# Substitutions in a minibinder against a plasmid mobilization protein

The target was a plasmid mobilization protein from Erysipelotrichales.

Target sequence: MRKRTKEVLFRMTDEEYIFFSEKVIESGLSKQKYLLAAALDKEITNGKELGALTELNKNMAKQLSAINQVITDLDGFLTFNEIYGELPDNEEIHSLIEQFKECRFEGVMLWELLRSYLVDQNQKLD

Starting binder sequence: MKERLKKILKQLKRFAKKSKFTKEEEEKLKQMFEDAKKDKNSFSQLEQLANIGKFIIKNWKPK

Predicted complex (target, then binder):
């Protein structure tokens, strides 16, 4: 068969080979087909991209903290105006609070996905 | 999120106009709005808008 003429050599521990063999049996594929399918279909995050995502995670934490602070301050401002009546119309303050809360919700959702991804990648590097 | 950030920017400008600020505070606030408007990164822009809101509240002076 002249189609596959390239080879790659790599080594496994005894435990890795046992686990690999179990996976191949479960798949119903030959070892060659199993390895080729896994290698060609798997996405591998390069180290440069992982570093950038790690830095993004730190920045998102900082940014979400700033959003929490302004929501807290606006809530305090709103409460003060309701008690003392010295501040501008509460409807605009309420609208700002809701807008920042919606942005916070979106940010937390994305941040949780990013954190989950980074934890998974760090486990694979071990 | 882009449209929401534009709305927040407009609302913060209206909110700021309801207060008196010193000349130094007005100059700082003008710069903060310009910096936020230029920022094309949504999360960075959101942080800057949050900081604008915080600045307005901290220096609030009723008319």
């Amino acid at each position: 068969m002249r189609k596959r003429t390239k080879e790659v050599l790599f080594r496994m521990t005894d435990e890795e080979y046992i686990f690999f063999s179990e996976k191949v049996i479960e798949s119903g594929l030959s070892k060659q087909k199993y390895l080729l399918a896994a290698a060609l279909d798997k996405e591998i995050t390069n180290g440069k991209e992982l570093g950038a995502l790690t830095e993004l995670n730190k920045n998102m934490a900082k940014q979400l903290s700033a959003i929490n602070q302004v929501i807290t301050d606006l809530d305090g401002f709103l409460t003060f105006n309701e008690i003392y009546g010295e501040l501008p119309d509460n409807e605009e303050i309420h609208s700002l609070i809701e807008q920042f809360k919606e942005c916070r919700f979106e940010g937390v959702m994305l941040w949780e996905l990013l954190r989950s991804y980074l934890v998974d990648q760090n486990q694979k590097l071990d | 999120m882009k449209e929401r950030l534009k709305k927040i920017l407009k609302q913060l400008k209206r909110f700021a106009k309801k207060s008196k600020f010193t000349k130094e505070e007005e100059e700082k606030l003008k710069q903060m709005f310009e910096d936020a408007k230029k920022d094309k990164n949504s999360f960075s822009q959101l942080e800057q808008l949050a900081n604008i809101g915080k600045f307005i509240i901290k220096n609030w002076k009723p008319k």

All structures and binding effects described here were computed, not measured.

## Round 1

M1F+K7R greatly reduced predicted binding relative to the starting design. The binder's N-terminal M1 had rested on target C103 and E106, and K7, in helix 1, on target Q99. The variant could not be placed reliably, so its contacts offered no explanation, and the starting design remained the running best.

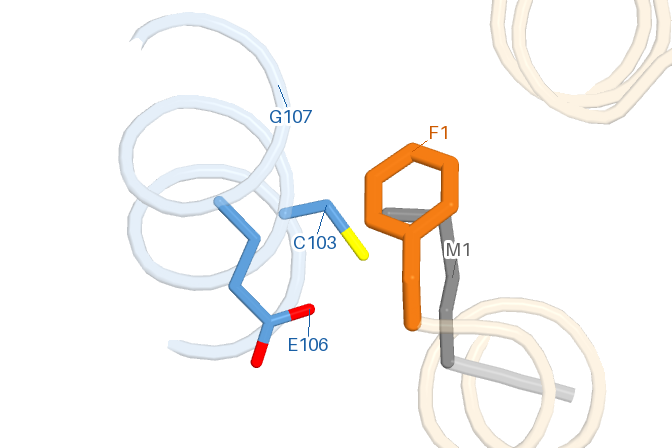
M1F beside target C103, E106 and G107, with the old side chain gray, the new one orange and target residues blue. In every panel, a dashed line is a polar contact in that particular model; the description keeps to bonds found in a majority of the models.

## Round 2

With K7F+L12Y, predicted binding fell sharply. In binder helix 1, K7 had lain against target Q99 and L12 against target L96. No dependable pose emerged. Aromatic rings may have been too bulky for this helix face, though the two effects could not be separated.

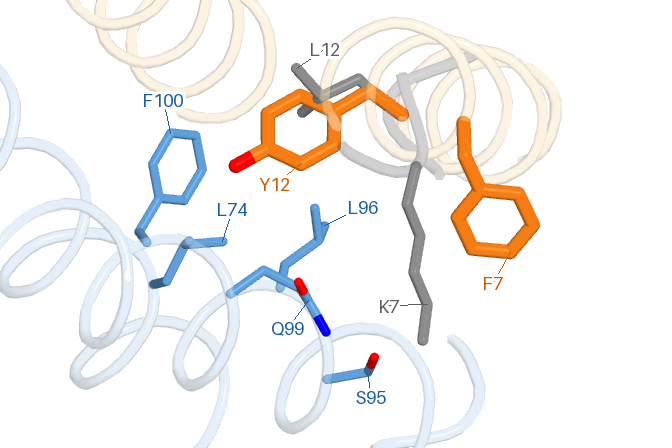
L12Y and K7F near target L74, S95, L96, Q99 and F100.

## Round 3

L46K+E47A+W60F reduced predicted binding. In binder helix 3, L46 had nestled among target I67, F100 and C103, whereas lysine only grazed C103. Binder A47 lost hold of target Q63, and loop residue F60 lost the tryptophan's contacts with target F77, L87 and P88. The binder shifted, also giving up contacts with target Q99 and I93. A charge facing a nonpolar patch was a plausible cause.

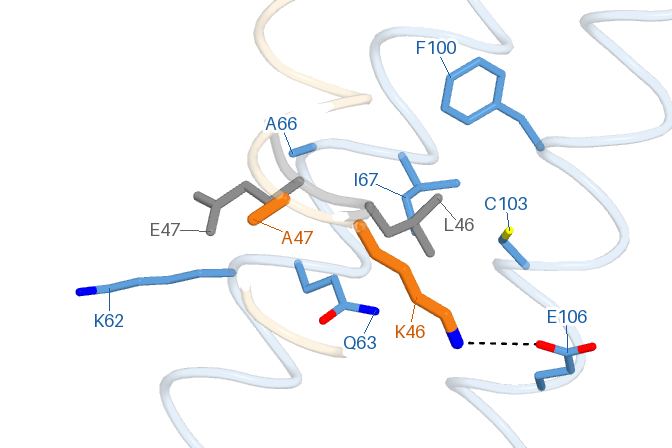
L46K and E47A with target Q63, I67, F100 and C103.

## Round 4

K17S+F43M improved predicted binding. In binder helix 3, F43 had touched target M60, G107 and L110; methionine kept G107 but otherwise settled against Q63 and L64. Binder position 17, in helix 1, made no lasting contact before or after. A better fit by the flexible methionine was thus the likelier explanation, though it was not tested alone. Both substitutions entered the running best.

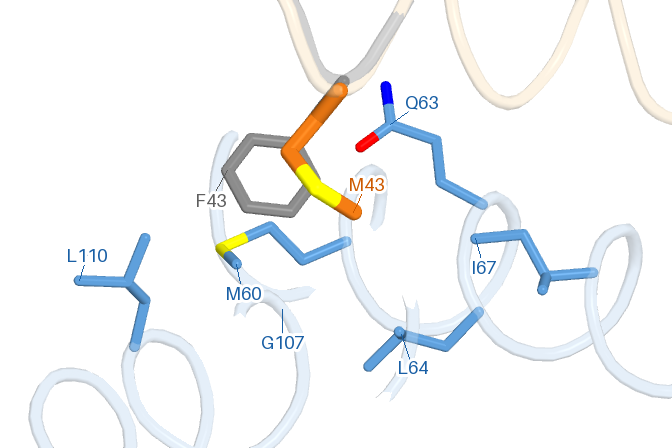
F43M among target M60, Q63, L64, G107 and L110.

## Round 5

S44A+W60F left predicted binding essentially unchanged. Binder position 44, in helix 3, only brushed target Q63 as either residue. In the running best, W60 leaned on target F77, and phenylalanine kept that contact while adding target L87, suggesting that a smaller ring sufficed. Neither substitution was carried forward from this round.

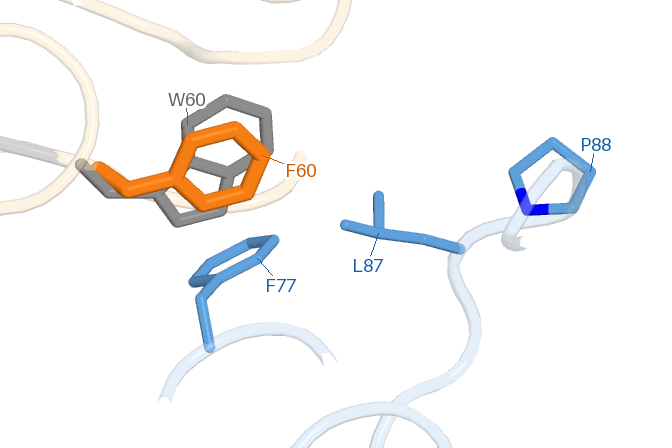
W60F next to target F77, L87 and P88.

## Round 6

F15S+L46F+A50E brought a large reduction in predicted binding, and the variant had no reliable placement. Binder F15, in helix 1, had covered target F77 and L96. On helix 3, L46 had met target I67, F100 and C103, and A50 target A66 and V70. Removing a ring, adding bulk or burying a charge could each have disrupted this hydrophobic packing.

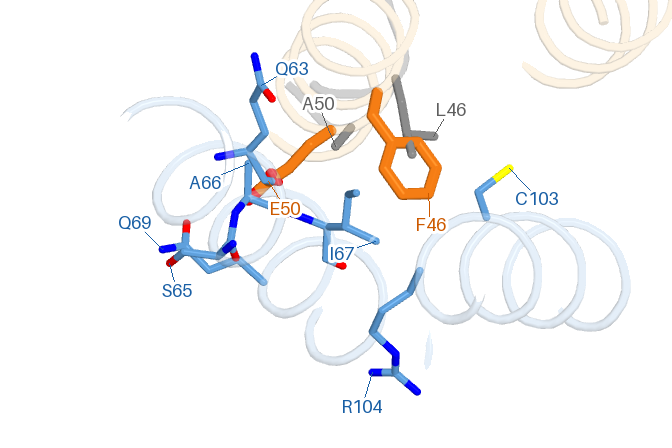
A50E and L46F near target A66, I67, Q69 and C103.

## Round 7

After F15W+M43L+G53Q, predicted binding was greatly reduced. Binder F15 had contacted target F77 and L96, M43 had contacted target Q63, L64 and G107, and G53, in helix 3, had just reached target V70. Without a trustworthy new pose, crowding by the larger tryptophan or glutamine remained a conjecture.

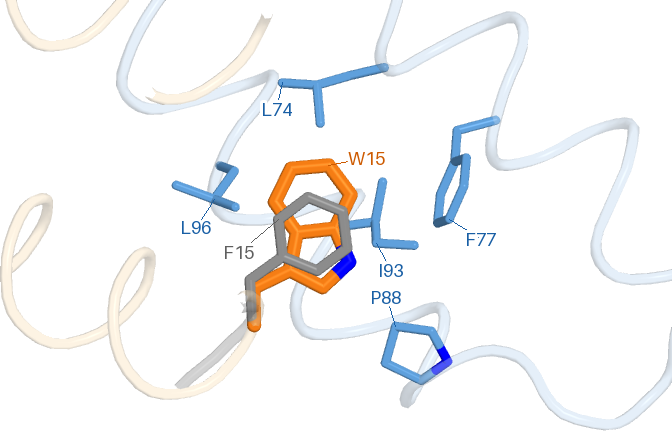
F15W with target L74, F77, P88, I93 and L96.

## Round 8

With L46A+K54M+W60F, predicted binding improved. In binder helix 3, K54 had hydrogen-bonded to target Q69 and lain along Q69 and V70. Methionine gave up the bond but extended the packing to target A66. Binder F60 touched target P88 as well as F77, while A46 only skimmed target I67 and F100.

Elsewhere, binder A50 reached target I67, R4 gained a salt bridge to target E106, and K18 lost one to target E92. A smaller residue at 46 may have let the helix settle differently, with methionine suiting the largely nonpolar surface further along. All three substitutions joined the running best and shared the credit.

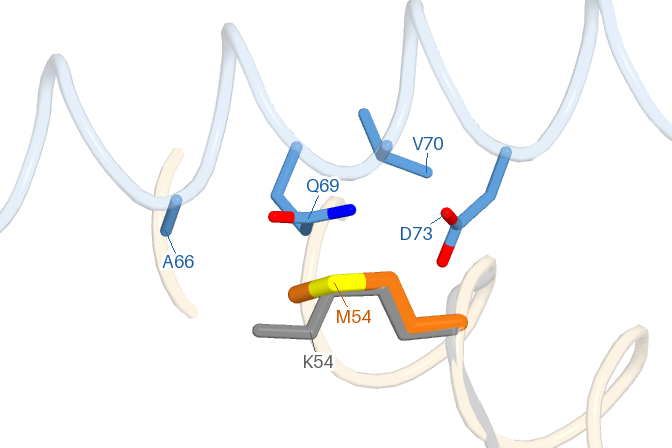
K54M beside target A66, Q69, V70 and D73.

## Round 9

R4V+S44M+G53N sharply reduced predicted binding. In binder helix 1, R4 had hydrogen-bonded to target Q99, paired with E106 and lain against E102 and C103. The variant docked differently: V4 sat marginally near target L110 and L113, M44 found no stable partner, and N53 hydrogen-bonded to target Q63 and the N59 backbone. Those new bonds apparently could not make up for the original arrangement.

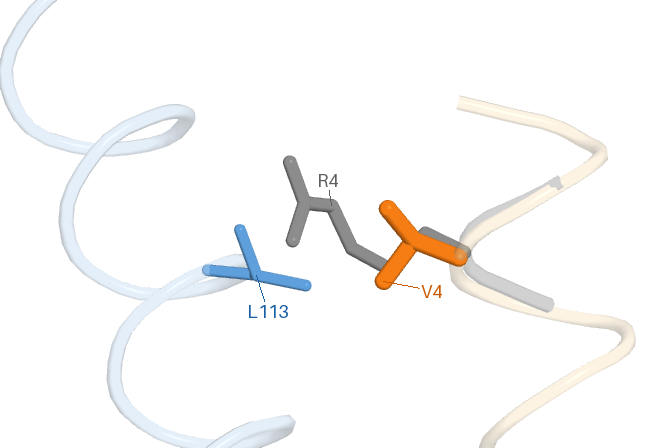
R4V shown with target L113.

## Round 10

E47D+L49F also reduced predicted binding greatly, leaving no credible pose. On binder helix 3, E47 had contacted target Q63 and formed a salt bridge with target K62, while L49 had rested on target F100. Aspartate keeps the charge but may have lacked the reach, and the added ring could also have contributed.

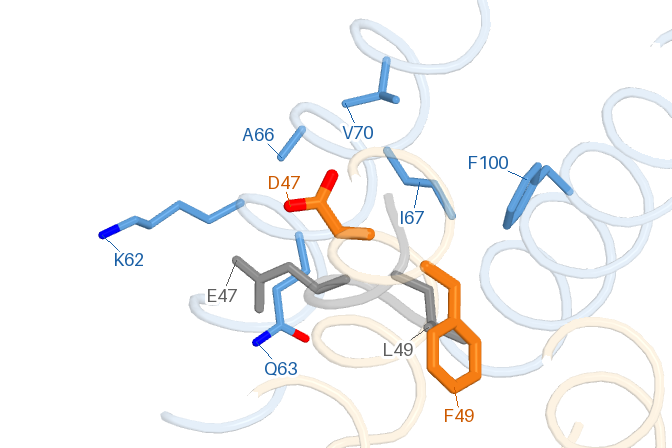
E47D and L49F near target K62, Q63, I67 and F100.

## Round 11

Under R4H+M54L, predicted binding stayed about the same. Binder H4 kept the hydrogen bond to target Q99 without the salt bridge to E106, and L54 held target Q69 and V70 while trading A66 for D73. The binder's M1 backbone gained a hydrogen bond to target E106 and its L5 met target C103, but K18 left target P88 and I57 left target F77. Gains and losses seemed to cancel, and the running best stood.

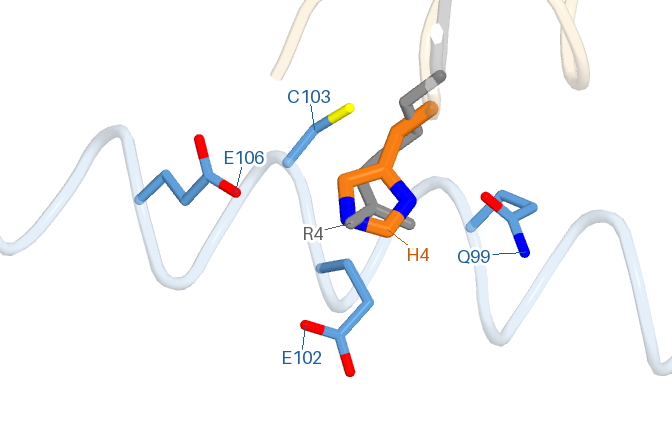
R4H alongside target Q99, E102, C103 and E106.

## Round 12

L12I+F15W+G53I caused a steep reduction in predicted binding. Binder L12 had touched target L96, G53 had sat at the edge of target V70, and F15 had fitted among target F77, P88, I93 and L96. The variant's placement was uncertain. As in round 7, binder positions 15 and 53 were enlarged together, so either might have lacked room.

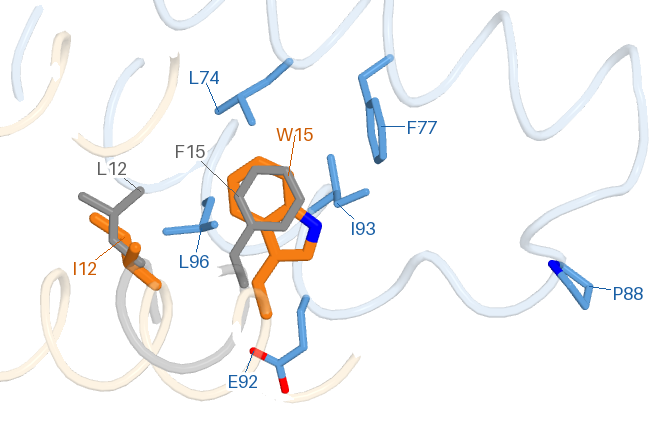
F15W and L12I with target F77, P88, I93 and L96.

## Round 13

Predicted binding was much reduced by L12F+I57F. Binder L12 had met target L96, and I57, in helix 3, had spanned target D73, L74 and F77. No reliable complex was obtained. Both positions stayed hydrophobic, which pointed to size or shape as the problem.

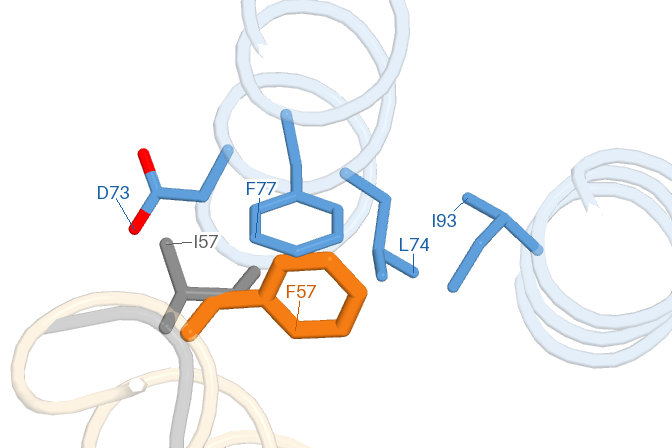
I57F near target D73, L74, F77 and I93.

## Round 14

I8T+F15Y strongly reduced predicted binding. In binder helix 1, T8 retained the contacts with target Q99 and F100. Y15 hydrogen-bonded to the target's P88 backbone and touched E92, I93 and L96, but no longer F77. Despite new contacts with target D89 and D73, the binder lost the E47 salt bridge and the packing of L49 on target F100 and A50 on target A66. Hydroxyl groups may have suited these hydrophobic sites poorly.

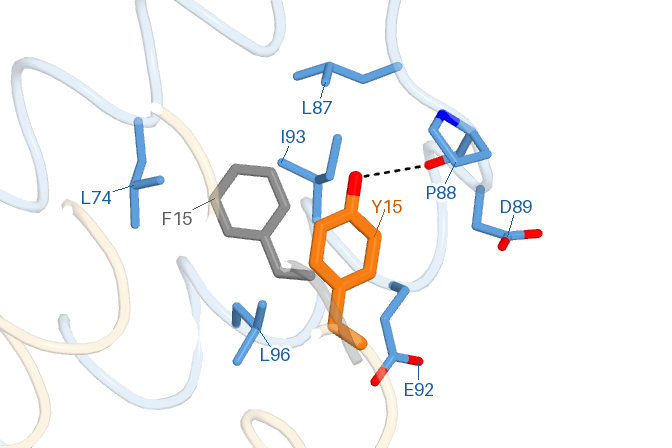
F15Y among target P88, E92, I93 and L96.

## Round 15

With F15M+S44P, predicted binding dropped far below that of the running best. Binder M15 touched target E92 and L96 but gave up F77, P88 and I93, while P44 pressed against target Q63. New polar contacts formed with target E92 and E106, although the salt bridge to target K62 disappeared. Methionine probably could not replace the ring's broad surface, and proline may have strained helix 3.

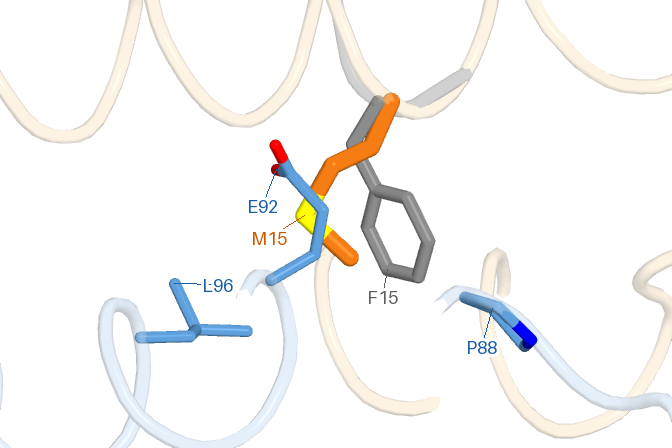
F15M beside target P88, E92 and L96.

## Round 16

S17K+M54K+P62K reduced predicted binding. Restoring binder K54 recovered the hydrogen bond to target Q69 and kept V70, but sacrificed packing against A66 and Q69. Neither binder position 17 nor loop position 62 engaged the target consistently, before or after. This supported a nonpolar residue at 54, although the other added positive charges may have mattered too.

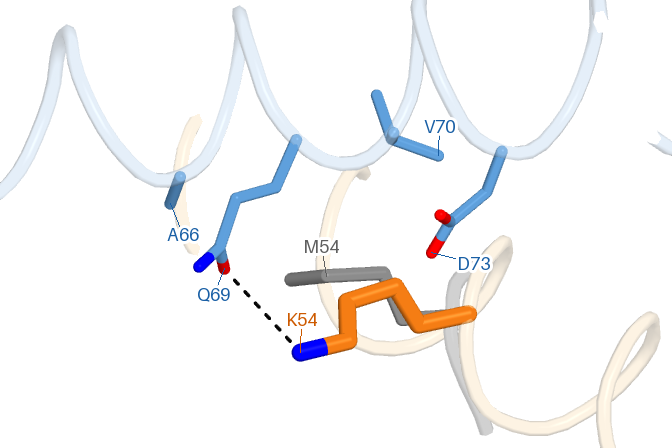
M54K with target A66, Q69, V70 and D73.

## Round 17

M1L+R14Y likewise lowered predicted binding. Binder L1 preserved the contacts with target C103 and E106. In helix 1, Y14 lay against target E92 where arginine had formed a salt bridge, and elsewhere binder M54 slipped off target A66. The lost charge pair seemed the more likely cause.

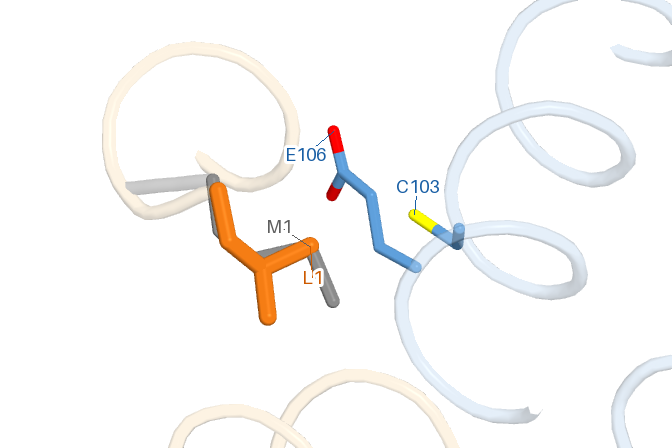
M1L next to target C103 and E106.

## Round 18

Predicted binding was reduced with L12M+R14E+L49F. Binder M12 reached target F100 as well as L96, and F49 stayed on target F100, so a ring at 49 could be accommodated. Binder E14, however, put a negative charge beside target E92, a probable source of repulsion. Binder K18 paired with that glutamate instead, while E47 lost its salt bridge to target K62 and M54 its contact with target A66.

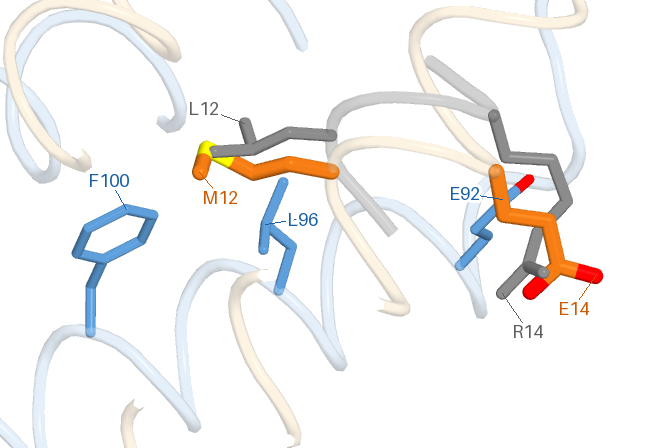
L12M and R14E near target E92, L96 and F100.

## The final design

The best design overall came from round 8 and carried K17S+F43M+L46A+K54M+W60F. Its predicted binding was greatly improved over the start, and its interface was modelled with confidence.

Final binder sequence: MKERLKKILKQLKRFASKSKFTKEEEEKLKQMFEDAKKDKNSMSQAEQLANIGMFIIKNFKPK

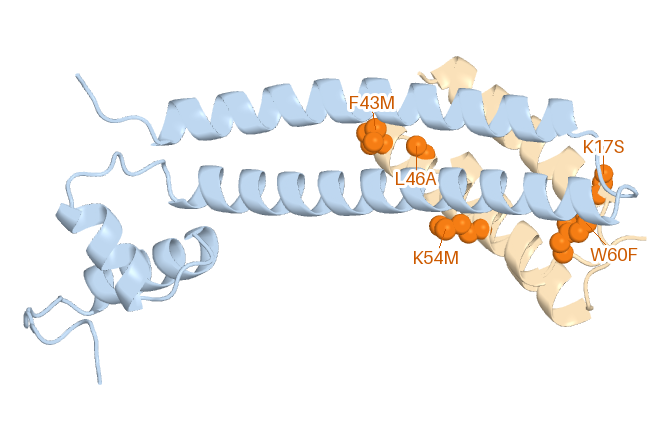
The whole final complex, with the target pale blue, the binder pale orange and side chains that differ from the start as orange spheres.

## What the target wants from a binder

The predictions favored a closely fitted hydrophobic face across binder helices 1 and 3. Binder I8, L12 and L49 covered target L96 and F100, a small A50 met target A66, I67 and V70, and F15, I57 and an aromatic residue at 60 gathered around target F77. Methionines at binder positions 43 and 54 and alanine at 46 accompanied the gains, though none was tested alone.

At the edges, the predictions favored complementary polar groups: binder R14 opposite target E92, binder E47 opposite target K62, and a hydrogen-bonding side chain at binder position 4 for target Q99.

They disfavored every variant that replaced binder F15, enlarged G53, put a ring at 12 or introduced a charge at 46 or 50, although each of these came with other substitutions. Overall, predicted binding was better served by preserving nonpolar fit than by gaining hydrogen bonds at its expense.